# Nanobody variants against a bacterial SnoaL-like protein

The target was a bacterial SnoaL-like domain-containing protein.

Target sequence: MTTSEIATVLAWHDALNAADIETLVALSTDDIDIGDAHGAVQGHDALRGWASSLTTTAELGRMYVHHGVVVVEQKITSGEDPGIARTGAAAFRVVQDHVASVFRHEDLASALAATELTEDDLVD

Starting nanobody sequence: EVQLVESGGGLVQPGGSLRLSCAASGFTFSDLAMSWVRQAPGKGLEWIGRIREGGSTQYNPSLKSLVTISRDNSKNTLYLQMNSLRAEDTATYYCARVNWGFPLSISLSFAMAYWGQGTTVTVSS

All structures and changes in binding described here were computed, not measured in the laboratory.

## G101L+F110E

In the starting design, the first incumbent, Gly101 of the CDR3 loop (numbered sequentially along the chain) made a backbone hydrogen bond to target His105, and Phe110 rested against target Asp33 and Ala40. In simulations, G101L+F110E was predicted to bind less favorably than the incumbent. No reliable binding geometry emerged. Leucine may have disturbed the loop, while glutamate would have brought negative charge near Asp33.

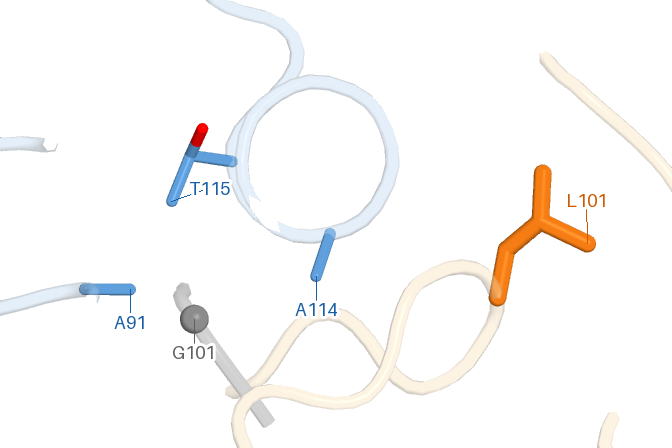
G101L on the earlier design's pose near target Ala91, Ala114 and Thr115, with the old side chain gray, the new one orange and target residues blue. Throughout, dashed lines are the polar contacts of just the one model drawn; the description keeps to bonds found in a majority of the models.

## F102S+P103Q

Binder Phe102 lay against target Asp33, Gly35, Val102 and Phe103, and binder Pro103 against target Phe103 and His105. F102S+P103Q was predicted to lower affinity. The complex could not be placed with confidence, but two polar side chains were probably poor substitutes for rings on this partly aromatic surface.

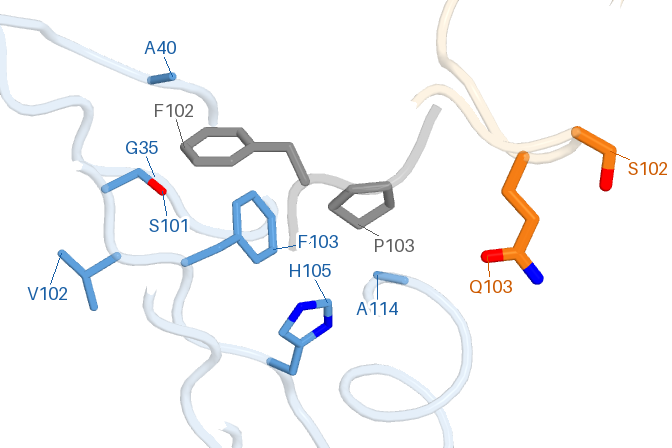
F102S+P103Q on the earlier pose, near target Gly35, Phe103 and His105.

## W100P+F110R

These mutations replaced binder Trp100, which touched target Val69, Thr115 and Glu116, and Phe110, which touched target Asp33 and Ala40. Computed affinity decreased relative to the incumbent. The new contacts were uncertain, although removing two aromatic side chains plausibly cost buried surface.

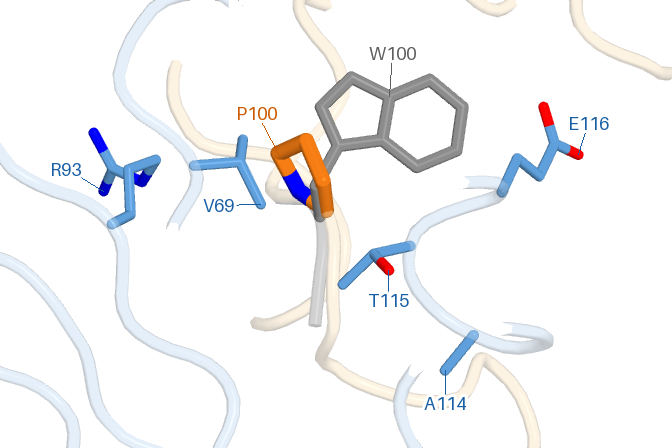
W100P near target Val69, Thr115 and Glu116.

## F102Y+I106Y

Binder Phe102 and Ile106 both contacted target Phe103, and the isoleucine also reached target Ala37. With F102Y+I106Y, the interaction was expected to be disfavored. No dependable structure showed why; the added hydroxyls or the greater bulk may have fitted poorly.

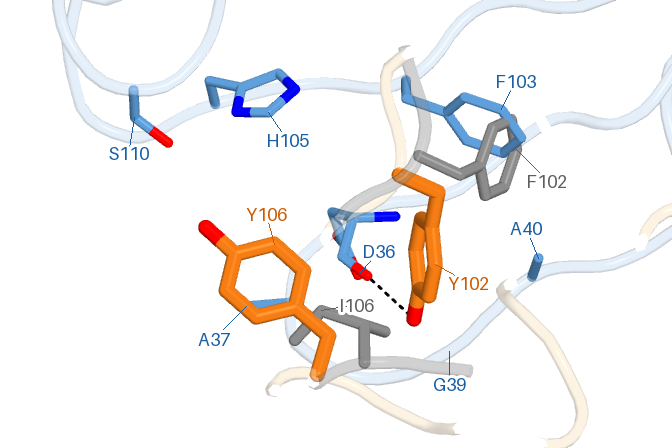
F102Y+I106Y near target Ala37, Ala40 and Phe103.

## L32Y+A113S

Neither Leu32 in CDR1 nor Ala113 in CDR3 had a persistent contact with the target. With L32Y+A113S, predicted binding improved greatly, and the variant became the incumbent.

Tyr32 only grazed target Asp31, Val95 and Ala100, and Ser113 brushed target Asp33 and Gln42. Elsewhere, the binder's own Asp31 gained a backbone hydrogen bond to target Arg93 and contact with Val95. Binder Arg52 exchanged its salt bridge with target Glu116 for a hydrogen bond to the backbone of target His67. Arg93 lost a hydrogen bond with binder Asn99 but also escaped the like charge of binder Arg97. The benefit may therefore have come indirectly, through a resettled interface, and neither mutation could be credited alone.

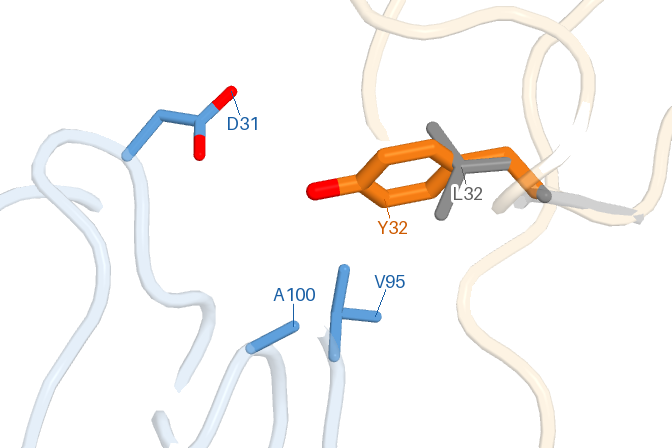
L32Y near target Asp31, Val95 and Ala100, with the old binder laid onto the new pose.

## N99L+S113G

Binder Asn99 touched and hydrogen-bonded to target Asp33, while Ser113 lay at the edge of contact with Asp33 and Gln42. The modelled N99L+S113G variant bound far less favorably than the incumbent. Its position on the target was unresolved. Both mutations removed polar groups near an aspartate, perhaps leaving that charge poorly accommodated.

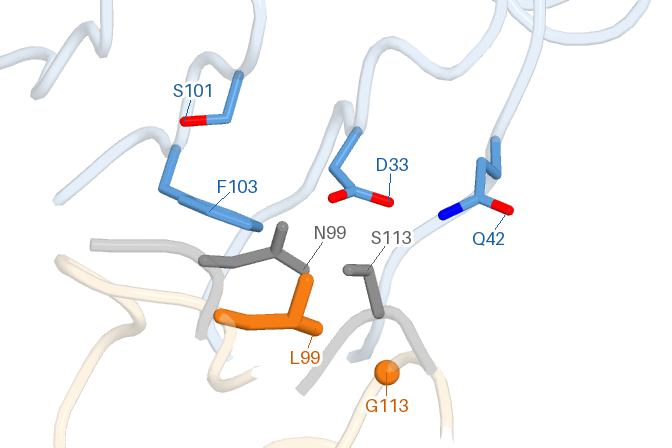
N99L+S113G near target Asp33 and Gln42.

## N99S+G101L

This pair altered binder Asn99, the partner of target Asp33, and Gly101, whose backbone bonded to target His105. In silico, N99S+G101L was expected to lower affinity sharply. No trustworthy pose resulted. Serine may have been too short to engage Asp33, and leucine may have restricted a backbone shape open to glycine.

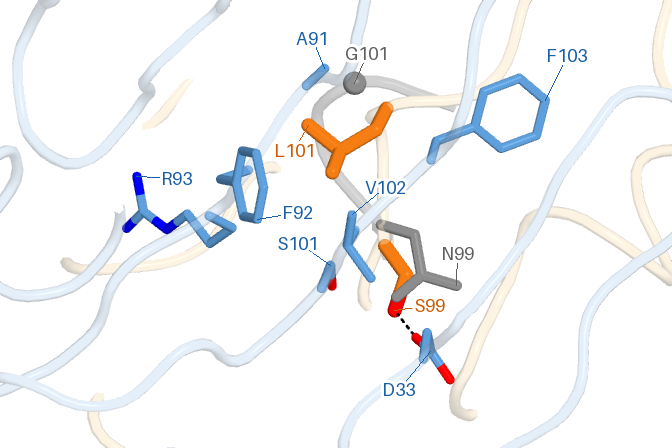
N99S+G101L near target Asp33, Ala91 and Phe103.

## Q58K+W100Y

Gln58 in CDR2 scarcely reached target Glu116. Binder Trp100 covered target Val69, Thr115 and Glu116 and hydrogen-bonded to the Thr115 backbone. Predicted affinity increased following Q58K+W100Y, and both mutations were carried forward.

Lys58 formed a salt bridge with Glu116. Tyr100 gave up contact with that glutamate but preserved the other packing and the hydrogen bond. The new charge pair was a plausible source of the gain, though it was not tested alone.

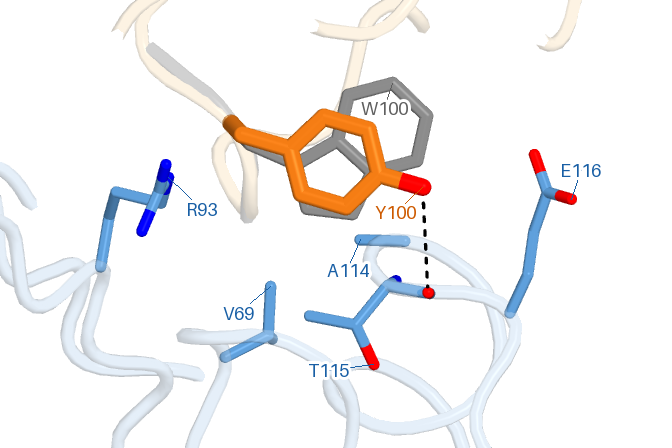
W100Y near target Val69, Thr115 and Glu116.

## N99K+Y100W

In the incumbent, Asn99 rested on target Asp33, and Tyr100 engaged target Val69 and Thr115. Under N99K+Y100W, the interaction was predicted to be favored, and this variant took over as incumbent.

Lys99 lay against Asp33, complementary in charge but without a salt bridge. The restored tryptophan kept the Thr115 hydrogen bond, spread across target Val69, Arg93, Thr115 and Glu116, and bonded through its backbone to target Ser101. Binder Phe102 gained target Ile34 and Ala40 while losing Val102, and binder Phe110 reached target Phe103. Binder Arg52 and Ile106 released target His67 and Ala37, respectively. Broader aromatic packing and a positive charge near Asp33 may together have outweighed those losses.

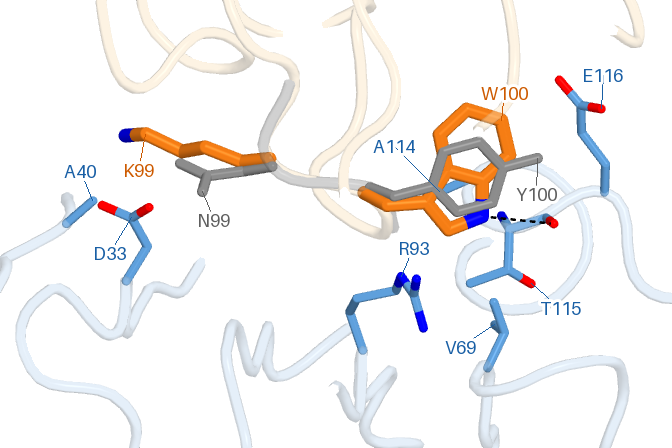
N99K+Y100W near target Asp33, Val69, Arg93 and Thr115.

## Y32L+E53R

Binder Tyr32 lightly touched target Thr29, Asp31, Val95 and Ala100, and binder Glu53 formed a salt bridge with target Arg93. With Y32L+E53R, computed binding deteriorated severely. No convincing complex was obtained. The charge reversal probably turned attraction to Arg93 into repulsion, although losing the tyrosine may also have mattered.

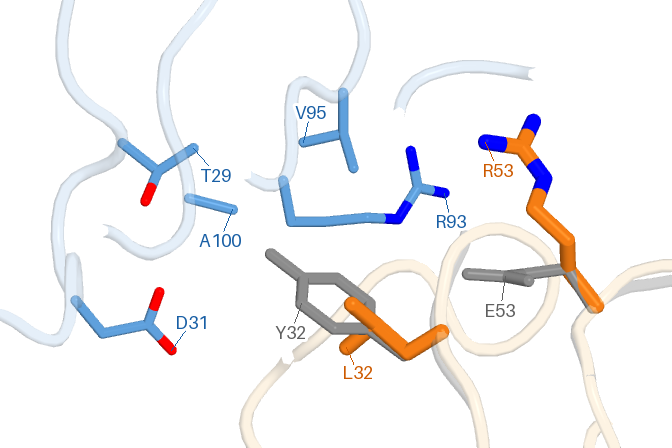
Y32L+E53R on the earlier pose, near target Asp31, Arg93 and Val95.

## W100P+G101L

Binder Trp100 spanned the target patch around Val69 and Thr115, next to the hydrogen bond between binder Gly101 and target His105. In simulations, W100P+G101L was predicted to bind much less favorably than the incumbent.

Pro100 contacted target Arg93 and Ser101 but abandoned Val69, Thr115 and Glu116. Leu101 found target Val69, Ala91, Phe92 and Arg93, yet the hydrogen bond to His105 vanished, as did binder Pro103's contact there. The new packing, even with binder Arg52 again bridging to Glu116, apparently could not replace the original fit of the loop.

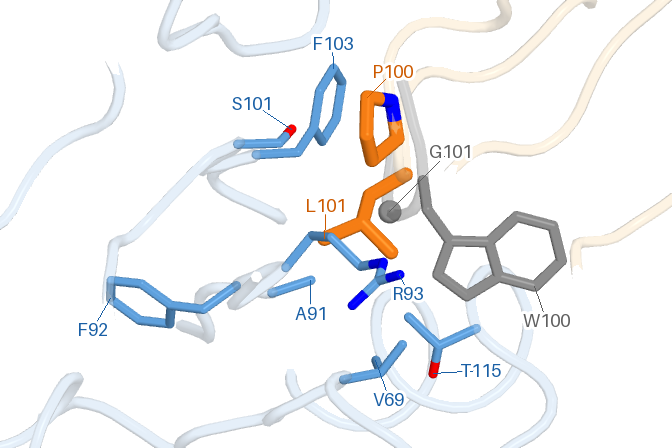
W100P+G101L near target Val69, Ala91, Phe92 and Arg93.

## K58A+Y114T

Binder Lys58 paired with target Glu116, and binder Tyr114 hydrogen-bonded to target Asp31 and Gln42. K58A+Y114T was expected to reduce affinity greatly. The binding mode was uncertain, but alanine could not form the salt bridge, and threonine was probably too short to reach the tyrosine's partners.

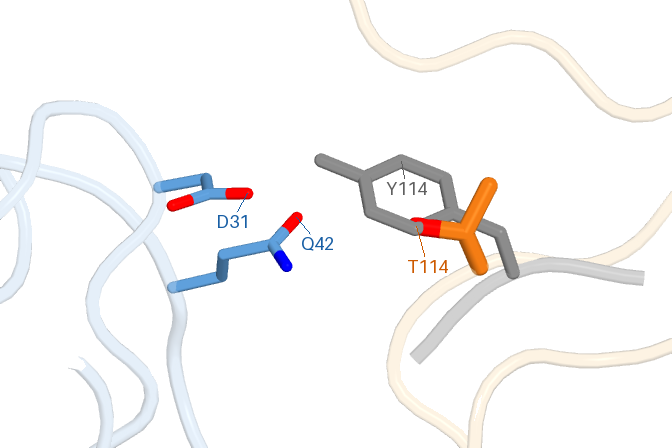
Y114T near target Asp31 and Gln42.

## K99N+F110E

Binder Lys99 contacted target Asp33, while Phe110 covered target Gly39, Ala40 and Phe103. Modelled affinity fell steeply after K99N+F110E. Asn99 merely skimmed target Asp33 and Ser101, Glu110 held no lasting contact, and binder Lys58 lost its salt bridge to target Glu116. A carboxylate likely suited the nonpolar patch poorly, though its effect was not separated from the loss of Lys99.

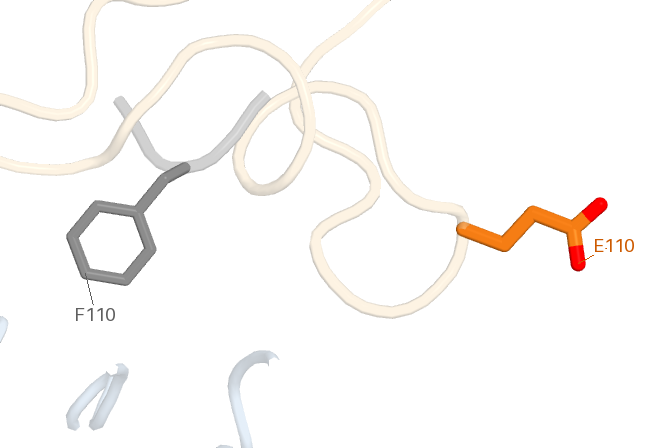
F110E, with the old binder laid onto the new pose and no target residue near enough to draw.

## R97H+W100R

Binder Arg97 made a salt bridge with target Asp31, and Trp100 lay across target Val69, Arg93, Thr115 and Glu116. Under R97H+W100R, the predicted interaction was strongly disfavored.

His97 made no stable contact. Arg100 retained only the Val69 packing and the Thr115 hydrogen bond, and binder Glu53 lost its pairing with Arg93. New salt bridges from binder Arg52 and Lys99 to target Glu116 and Asp33, respectively, seemingly did not offset the missing indole and charge pairs.

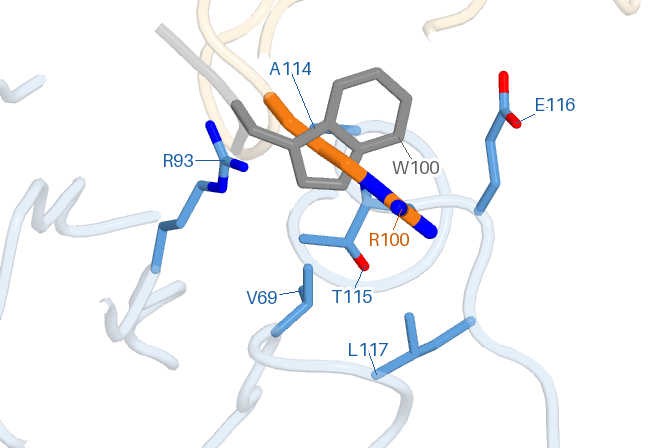
W100R near target Val69, Arg93, Thr115 and Glu116.

## R50G+W100R

Binder Arg50 formed a salt bridge with target Glu116, which also belonged to the patch beneath Trp100. With R50G+W100R, predicted binding worsened greatly against the incumbent. No well-defined pose emerged. Glycine removed a partner for Glu116, and Arg100 may have been unwelcome beside target Arg93.

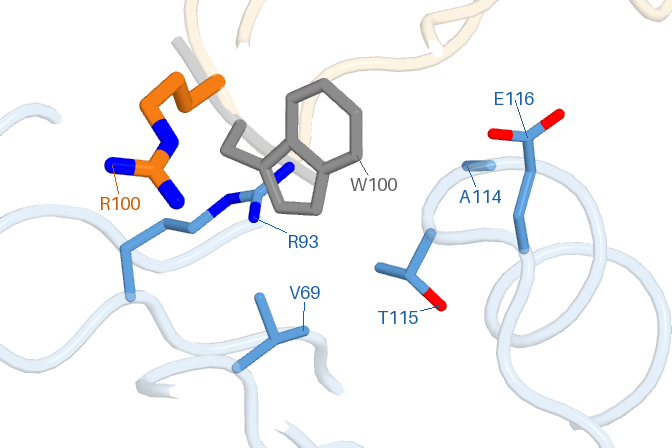
W100R beside target Val69, Arg93 and Glu116.

## What the predictions favored

The best design carried L32Y+Q58K+N99K+A113S, with Trp100 restored, and was predicted to bind far better than the start.

Final sequence: EVQLVESGGGLVQPGGSLRLSCAASGFTFSDYAMSWVRQAPGKGLEWIGRIREGGSTKYNPSLKSLVTISRDNSKNTLYLQMNSLRAEDTATYYCARVKWGFPLSISLSFAMSYWGQGTTVTVSS

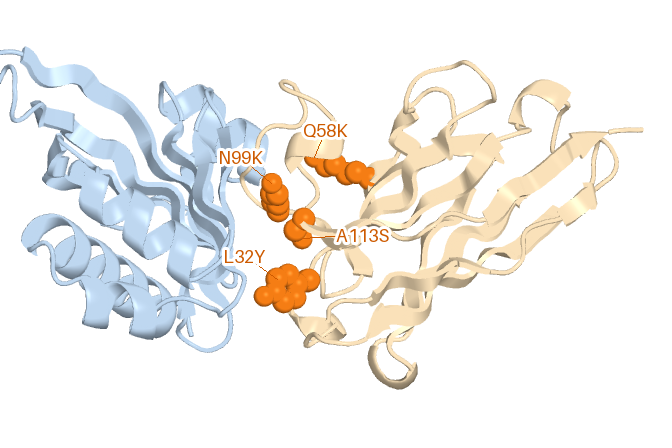
The final complex, with the target pale blue, the binder pale orange and side chains that differ from the start as orange spheres.

The predictions favored a CDR3 built around rings: Trp100 over target Val69, Arg93 and Thr115, and binder Phe102, Pro103 and Phe110 gathered around target Phe103. Binder Gly101 supplied a backbone hydrogen bond to target His105. Tyrosine appeared workable at position 100, although it covered less of the target.

Around this core, they favored matched charges: binder Arg50 and Lys58 for target Glu116, Glu53 for target Arg93, Arg97 for target Asp31, and Lys99 beside target Asp33. Binder Tyr114 added hydrogen bonds, and Tyr32 and Ser113 were preferred as a pair at the rim.

Because mutations always came in pairs, these individual preferences remained inferences. The patterns to avoid were proline or arginine at binder position 100, leucine at 101, more polar replacements at 102, 103 and 106, either charge at 110, and removal or reversal of the matched charges.